# Replacements on a two-helix binder for a thioredoxin-related protein

The target is the thioredoxin-related protein from *Marinobacterium*.

Target sequence: MRLLAALLLLFSAHLQATEKLPWFIGFEALKSNDTPPKVLVLLFSQPDCHYCDQVRTDFLLPLQHQQRPELAIRELKIPGSGDVLGPLNERLSADAFARRYAISFFPSVLMLSMQGDALAAPLIGISSPDFYGYYLDQAIEQALAATAQ

Starting binder sequence: DDEERLYRYRNMIDYFYRQLRRLKRRLREKRRPPSEEERRMLRYFRRKLRRFREELREFLRERRYA

Here is the predicted structure of the unmutated complex.
């Protein structure tokens, strides 16, 4: 292996260690997939937020790595993210979108249908990391059951 | 695609195994019997792991006879 190629691989591994979630940009992007997800797991975050980083790193990135086709895992940073498209393709600021769902505390995680309906009570904050995984999975299962009727 | 399905099973099992280990470590450090809520969480994670491990075994069995 060439020294330059080895250095590029090392850079890639380093960037992988700081992995981020895909940004939420709207429901249309999710629905236009060949196999649309049933549930959006949406992290509402803000800059310089240690607990947001913990939720992302310890719970949501490992969930994203499961590659479950029924789920989409996305992040909306407030402030920081640009405008998003709502379920009727209406343009909203990230802040207006968060207010629509009464999200005022970060981190928050919400399960949404492709129609923008809340499918479970939001997870507000992270008071106990040892229990968070249980509550997150319970909320995801509840949301999936709601889409199956 | 079989490789994608295998990757998905491994990551699901790894995720719930890590959650179970995190909870077990917390309970050992407390040196107290688990609460009813903690026992429910342990049962939940064990059930999830059992389910996905069985599904993985079944998937591998199908490939062995294909």
């Amino acid at each position: 292996m060439r020294l330059l190629a080895a250095l590029l691989l090392l850079f890639s591994a380093h960037l992988q260690a700081t992995e981020k979630l895909p940004w939420f940009i709207g429901f249309e992007a999710l629905k236009s997939n060949d196999t649309p997800p049933k549930v959006l797991v949406l992290l509402f975050s803000q800059p310089d937020c240690h607990y947001c980083d913990q939720v992302r790193t310890d719970f949501l990135l490992p969930l994203q790595h499961q590659q479950r086709p029924e789920l989409a895992i996305r992040e909306l940073k407030i402030p920081g993210s640009g405008d998003v498209l709502g379920p009727l393709n209406e343009r909203l600021s990230a802040d207006a979108f968060a207010r629509r769902y009464a999200i005022s505390f970060f981190p928050s995680v919400l399960m949404l249908s492709m129609q923008g309906d809340a499918l479970a009570a939001p997870l507000i904050g992270i008071s106990s990391p040892d229990f968070y995984g249980y509550y997150l999975d319970q909320a995801i299962e509840q949301a999936l059951a709601a889409t199956a009727q | 695609d079989d490789e994608e399905r295998l990757y998905r099973y491994r990551n699901m099992i790894d995720y719930f195994y890590r959650q179970l280990r995190r909870l077990k470590r917390r309970l050992r450090e407390k040196r107290r019997p688990p609460s009813e809520e903690e026992r429910r969480m342990l049962r939940y994670f064990r059930r999830k792991l059992r389910r996905f491990r069985e599904e993985l075994r079944e998937f591998l069995r199908e490939r062995r006879y294909a």

None of the binders described here was made or tested in a laboratory; the structures are computed models and the binding effects are predictions.

## 1. Leucine 23 to alanine

The first variant carried one replacement on the binder's first helix, leucine 23 to alanine. Predicted binding was far stronger than that of the starting design, so alanine 23 was carried into the baseline. Leu23 had packed against the target's Phe131, a loop residue; Ala23 made no lasting contact of its own. Nearby, binder Glu37 now packed on Phe131 and Lys30 formed a salt bridge with target Asp130. Perhaps the bulkier leucine had taken up room that this spot could not spare.

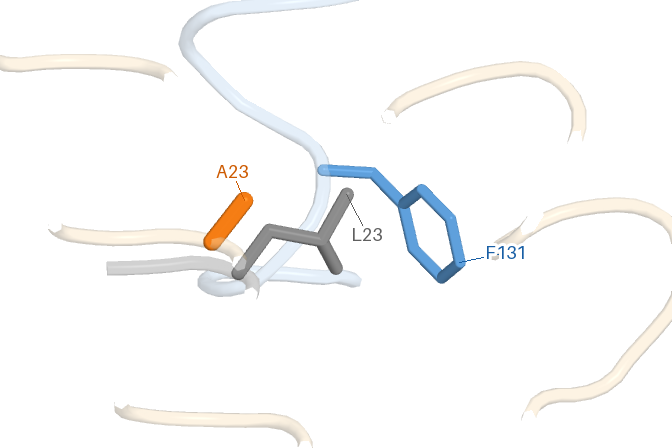
Leucine 23 to alanine, with the old side chain in gray, the new one in orange and the target's Phe131 in blue. Here and below, any dashes link polar atoms that lie close in one sampled model; the text follows the consensus of the predictions, so the two can differ.

## 2. Arginine 8 to aspartate

Near the start of the same helix, arginine 8 was changed to aspartate. This variant's predicted binding was far weaker, and the baseline kept its arginine. Arg8 had lain against the target's Gln67 and Pro69. With Asp8 the model gave no placement reliable enough to read contacts from. The replacement swapped a long, positive side chain for a short, negative one, and losing that reach and charge is a plausible cause.

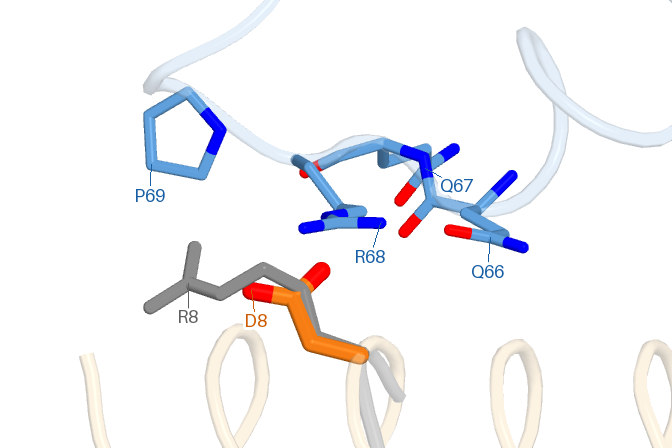
Arginine 8 to aspartate, the variant laid onto the earlier design's pose, with target residues Gln66, Gln67, Arg68 and Pro69.

## 3. Arginine 8 to valine and asparagine 11 to glycine

Two neighbors on the first helix changed together: arginine 8 to valine and asparagine 11 to glycine. Predicted binding came out far weaker, and neither replacement was kept. In the baseline, Arg8 packed on target Gln67 and Pro69, while the side chain of Asn11 hydrogen-bonded to the backbone of target His65. The variant's position on the target could not be modelled with confidence. Both replacements removed polar side chains, which may have hurt, but the pair cannot be separated.

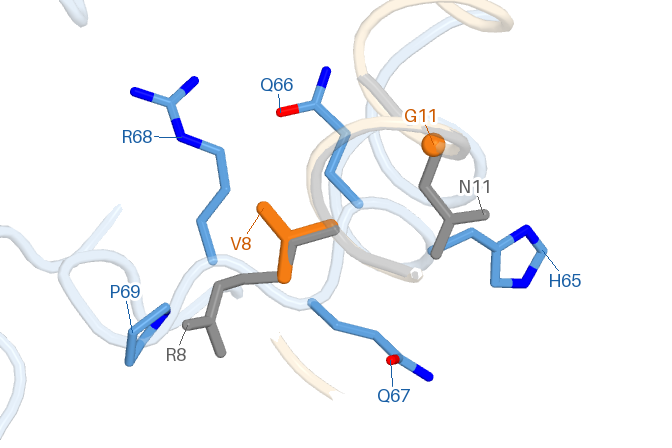
Arginine 8 to valine and asparagine 11 to glycine, the variant laid onto the earlier design's pose, with target residues His65, Gln66, Gln67, Arg68 and Pro69.

## 4. Methionine 12 to valine

Methionine 12, also on the first helix, was replaced with valine. The variant was predicted to bind far more weakly than the baseline, which stayed as it was. Met12 had reached target Gln66 and Arg68; Val12 touched His65 and Gln66 instead, and the whole binder shifted. Asn11 lost its hydrogen bond to the backbone of His65, and binder Phe16 came away from target Asp137. Valine is shorter than methionine, so it may have filled this stretch of the interface less well.

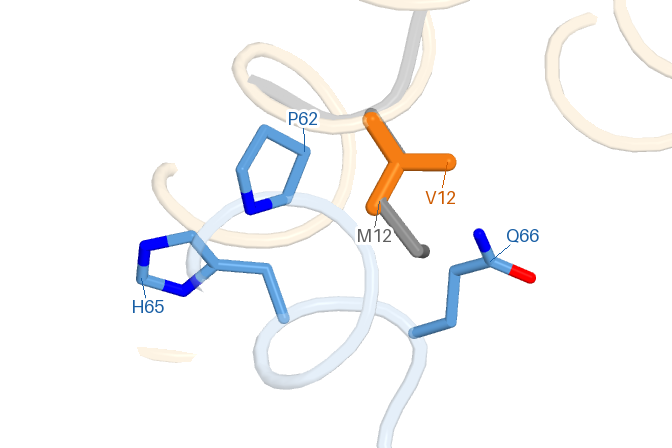
Methionine 12 to valine, the old binder laid onto the new pose, with target residues Pro62, His65 and Gln66.

## 5. Methionine 41 to arginine

On the binder's second helix, methionine 41 became arginine. Far weaker binding was predicted, and methionine remained in the baseline. Met41 had packed on the target's Phe131 and Tyr134, two aromatic residues. For the arginine variant, the model offered no dependable arrangement at the interface. A charged side chain is probably a poor substitute for a greasy one against these rings.

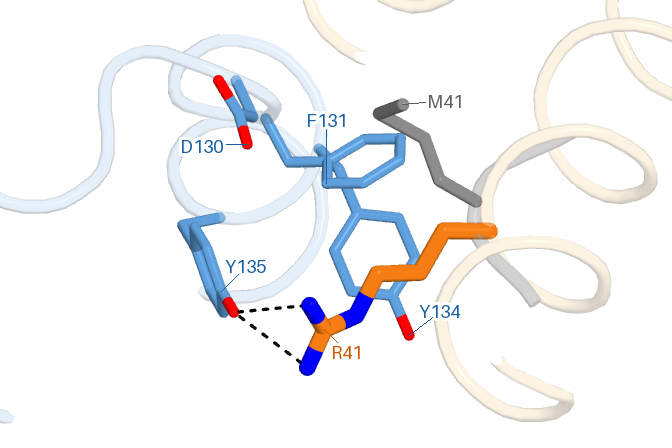
Methionine 41 to arginine, with target residues Asp130, Phe131, Tyr134 and Tyr135.

## 6. Phenylalanine 16 to tyrosine and tyrosine 44 to arginine

This variant paired phenylalanine 16 to tyrosine, on the first helix, with tyrosine 44 to arginine, on the second. Predicted binding was about unchanged, and the baseline was left alone. Tyr16 kept Phe16's packing on target Asp137 and added a hydrogen bond to it. Arg44 kept contact with target Tyr134 and Asp137, and formed salt bridges with Asp137 and Glu141, as its positive charge would allow. These new polar contacts brought no net gain, and the pair alone does not show what each replacement did.

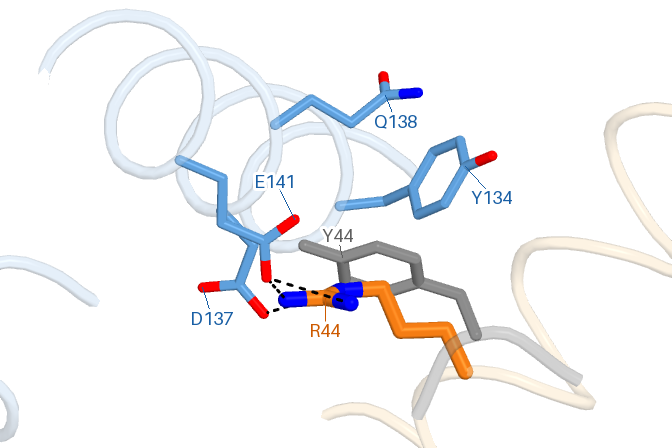
Tyrosine 44 to arginine, with target residues Tyr134, Asp137, Gln138 and Glu141.

## 7. Arginine 8 to glutamine and asparagine 11 to threonine

Positions 8 and 11 changed together again, this time arginine to glutamine and asparagine to threonine. The result was far weaker predicted binding, so both original residues stayed. The baseline contacts at stake were Arg8 against target Gln67 and Pro69, and Asn11 with His65. No trustworthy pose emerged for the variant. Both new side chains are polar, so polarity alone evidently did not suffice; the loss of arginine's positive charge may have contributed.

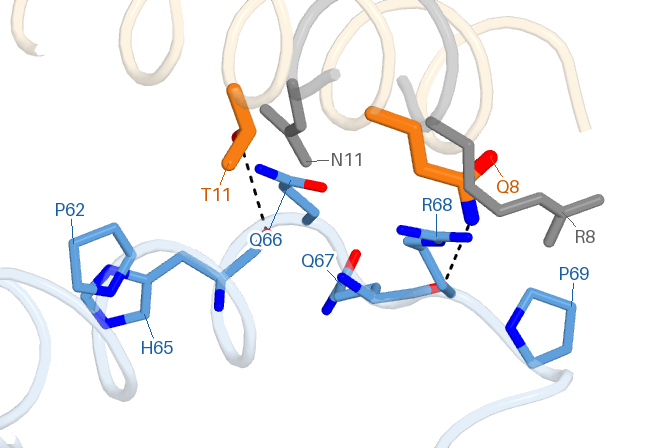
Arginine 8 to glutamine and asparagine 11 to threonine, with target residues Pro62, His65, Gln66, Gln67, Arg68 and Pro69.

## 8. Methionine 41 to glutamine

Methionine 41 was next replaced with glutamine, which is similar in length but polar. Predicted binding was far weaker, and the baseline did not change. Gln41 still packed on target Phe131 and Tyr134, and it even gained a hydrogen bond to the backbone of Asp130. The contact list therefore does not explain the loss. One possibility is that a polar amide sits less comfortably than methionine beside aromatic rings.

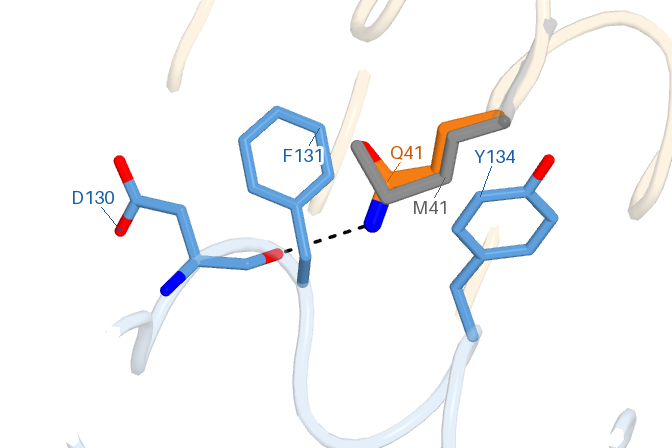
Methionine 41 to glutamine, with target residues Asp130, Phe131 and Tyr134.

## 9. Phenylalanine 16 to tyrosine

Here phenylalanine 16 to tyrosine was made alone, with Tyr44 left in place. Predicted binding was far stronger, and tyrosine 16 joined alanine 23 in the baseline. Phe16 had only packed on target Asp137, whereas Tyr16 hydrogen-bonded to it, a likely benefit of the added hydroxyl. Binder Tyr7 also gained packing and a hydrogen bond at target His65. Since the earlier pair had shown no gain, arginine 44 appears to have offset the benefit of tyrosine 16.

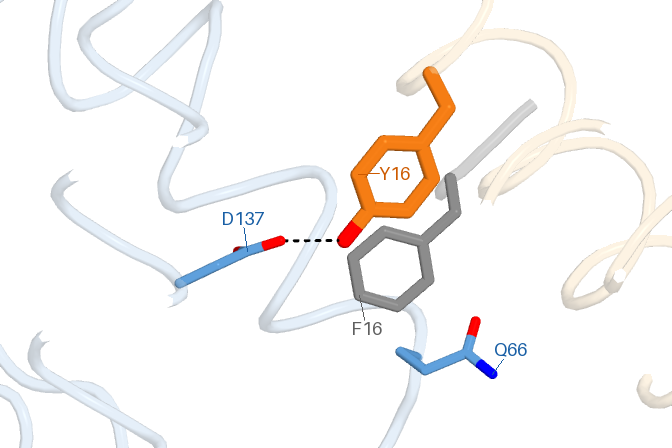
Phenylalanine 16 to tyrosine, with target residues Gln66 and Asp137.

## 10. Glutamate 38 to glutamine

Glutamate 38, on the second helix, was changed to glutamine, which is nearly the same size but uncharged. The variant's predicted binding was weaker, and glutamate was retained. Glu38 had only grazed target Phe131, while Gln38 packed on it, so the local contact improved. Farther away, Tyr7 lost its contacts with target His65. That loss may matter more than the local gain, though the contacts do not settle it.

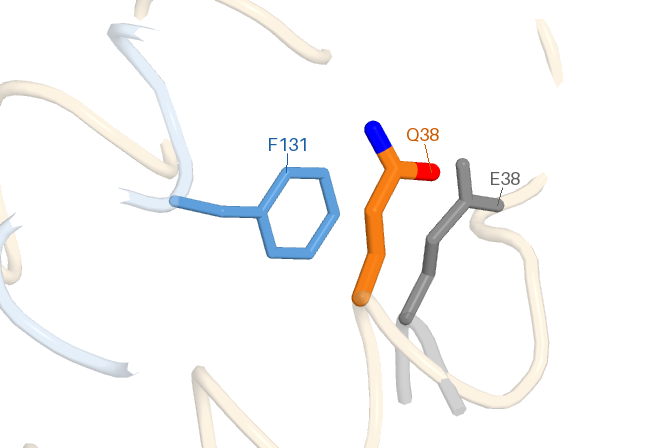
Glutamate 38 to glutamine, with target residue Phe131.

## 11. Methionine 41 to leucine

Methionine 41 to leucine exchanged one hydrophobic side chain for another. Even so, predicted binding was far weaker, and the baseline stood. Leu41 still packed on target Phe131 and Tyr134 but no longer on Tyr135. Tyr7 again lost its contacts with His65. Leucine is branched and shorter, so its shape may have fitted less well, but these modest changes hardly account for so large a loss.

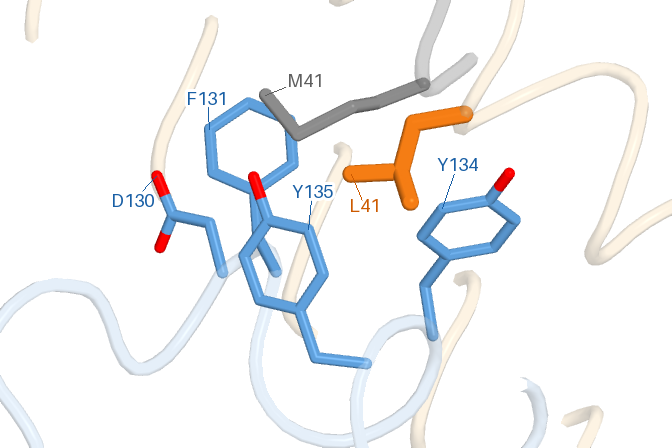
Methionine 41 to leucine, with target residues Asp130, Phe131, Tyr134 and Tyr135.

## 12. Arginine 8 to aspartate, on the newer baseline

Arginine 8 to aspartate was repeated, now alongside Tyr16. Again the predicted binding was far weaker, and arginine stayed. Arg8 had packed on target Gln66 and hydrogen-bonded to Gln67. Asp8 made hydrogen bonds to both His65 and Gln67, yet Tyr7 lost its own to His65. More local contacts did not bring stronger predicted binding; the missing positive charge remains a reasonable suspect.

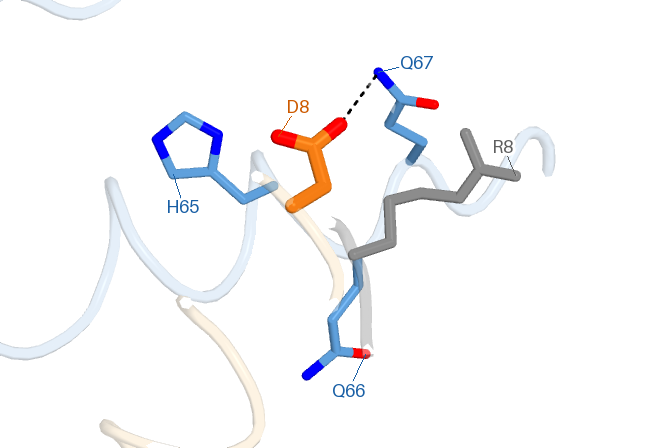
Arginine 8 to aspartate, with target residues His65, Gln66 and Gln67.

## 13. Arginine 26 to valine

Farther along the first helix, arginine 26 was replaced with valine. Predicted binding was essentially the same, and arginine was kept. Arg26 had packed on target Asp130 and formed a salt bridge with it; Val26 kept the packing but could not keep the salt bridge. That charge pair therefore seems to contribute little to the predicted result.

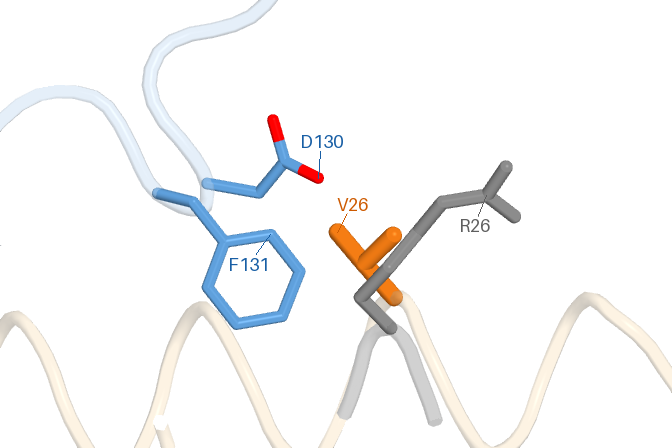
Arginine 26 to valine, with target residues Asp130 and Phe131.

## 14. Alanine 23 to leucine

This variant restored the original side chain at position 23, alanine to leucine, while keeping Tyr16. Predicted binding was weaker, and alanine held its place. Both side chains packed on target Phe131, and binder Arg26 joined them there. Tyr7, however, lost its contacts with His65. The larger side chain may again have crowded the site.

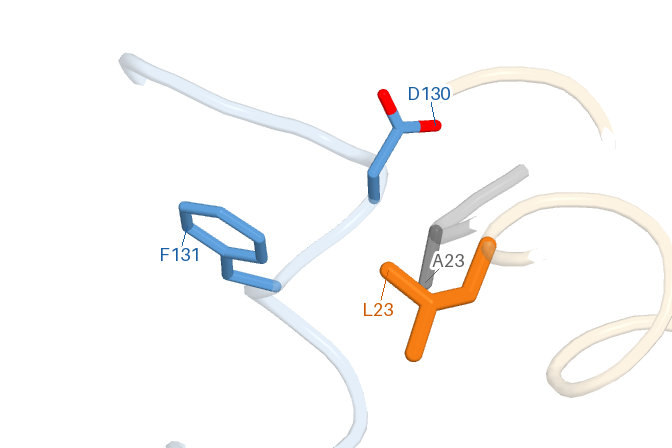
Alanine 23 to leucine, with target residues Asp130 and Phe131.

## 15. Alanine 23 to methionine

Alanine 23 to methionine tried a longer, more flexible side chain. Predicted binding was far weaker than the baseline's, which was unchanged. Met23 packed on target Phe131, as Ala23 had, and binder Tyr44 gained a hydrogen bond to Glu141. Tyr7's contacts with His65 disappeared once more. Excess size at position 23 is the simplest inference.

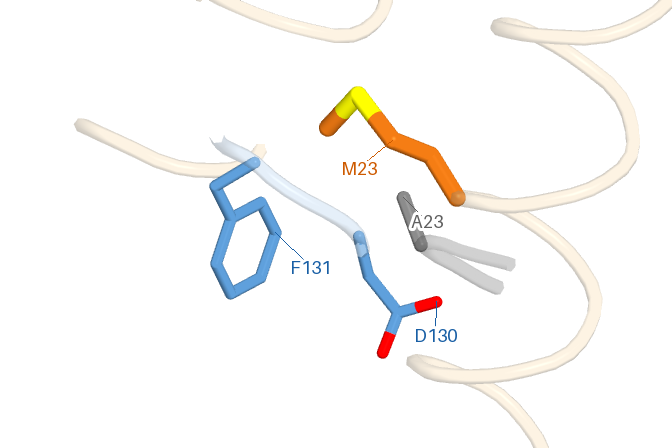
Alanine 23 to methionine, with target residues Asp130 and Phe131.

## 16. Methionine 41 to alanine and tyrosine 44 to histidine

Two second-helix replacements came together: methionine 41 to alanine and tyrosine 44 to histidine. Predicted binding was stronger, and both entered the baseline. Ala41 still packed on target Phe131 and Tyr134 but left Tyr135, which binder Glu37 now covered. His44 kept Tyr44's packing on Tyr134 and Asp137, and its hydrogen bond to Asp137. The contacts do not clearly explain the gain, nor can it be divided between the two replacements.

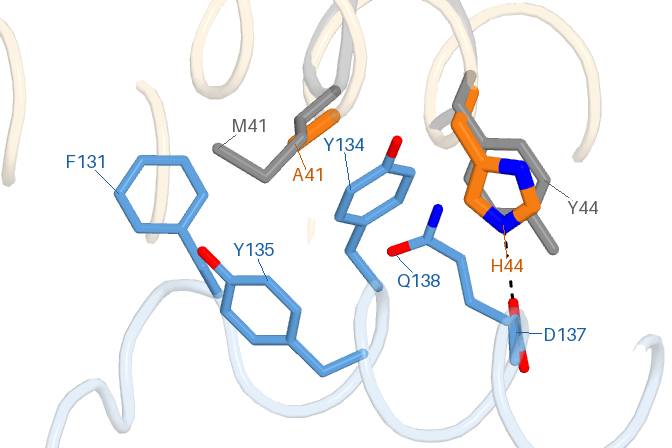
Tyrosine 44 to histidine and methionine 41 to alanine, with target residues Phe131, Tyr134, Tyr135, Asp137 and Gln138.

## 17. Glutamate 38 to glutamine, on the newer baseline

Glutamate 38 to glutamine was made again, now beside Ala41 and His44. This time predicted binding was about level with the baseline, which kept glutamate. Both side chains packed on target Phe131. The negative charge at position 38 seems to matter little in this setting.

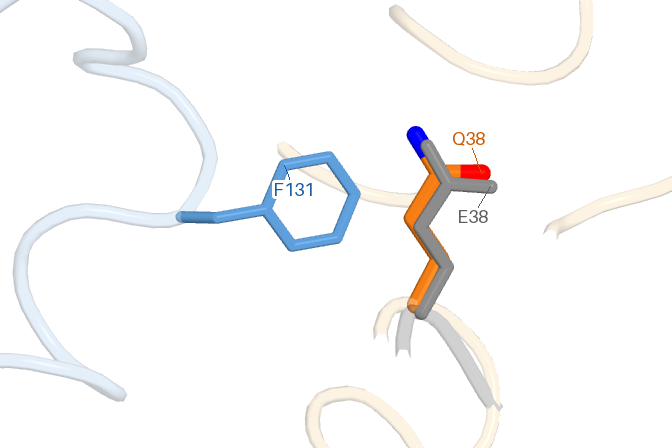
Glutamate 38 to glutamine, with target residue Phe131.

## The final design

The best design overall was the baseline from variant 16, carrying alanine 23, tyrosine 16, alanine 41 and histidine 44. Its predicted binding was far stronger than that of the starting design.

Final binder sequence: DDEERLYRYRNMIDYYYRQLRRAKRRLREKRRPPSEEERRALRHFRRKLRRFREELREFLRERRYA

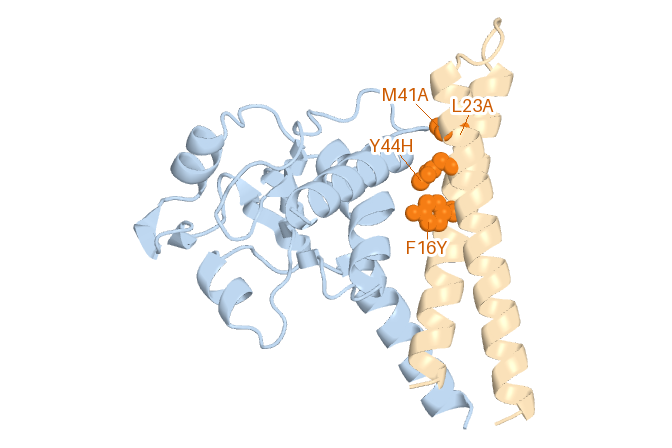
The whole final complex, target in pale blue and binder in pale orange, with the side chains that differ from the start as orange spheres.

## What this target wants from a binder

The predictions favor a first helix that keeps arginine at position 8, beside target Gln66 and Gln67. Aspartate failed to replace it in two backgrounds; valine and glutamine also did badly, though each came with a change at Asn11, whose own importance is therefore unproven. Position 12 favors methionine over the shorter valine. Position 16 favors tyrosine, an aromatic side chain that can also hydrogen-bond to Asp137.

Around target Phe131, size needs care. Position 23 favored small alanine over leucine and methionine. At position 41, arginine, glutamine and leucine were all poor replacements for methionine, while alanine succeeded only in company with histidine 44. Position 44 favors a side chain that packs on Tyr134 and hydrogen-bonds to Asp137; arginine's salt bridges there appeared to bring no advantage.

Positions 26 and 38 look more tolerant, although glutamine 38 was weaker in one background. Tyr7's hydrogen bond to His65 is worth watching, since several weaker variants lost it, but that is an association, not a proven cause. Above all, the predictions advise against bulk at position 23, against giving up arginine 8, and against judging a replacement by its number of contacts alone.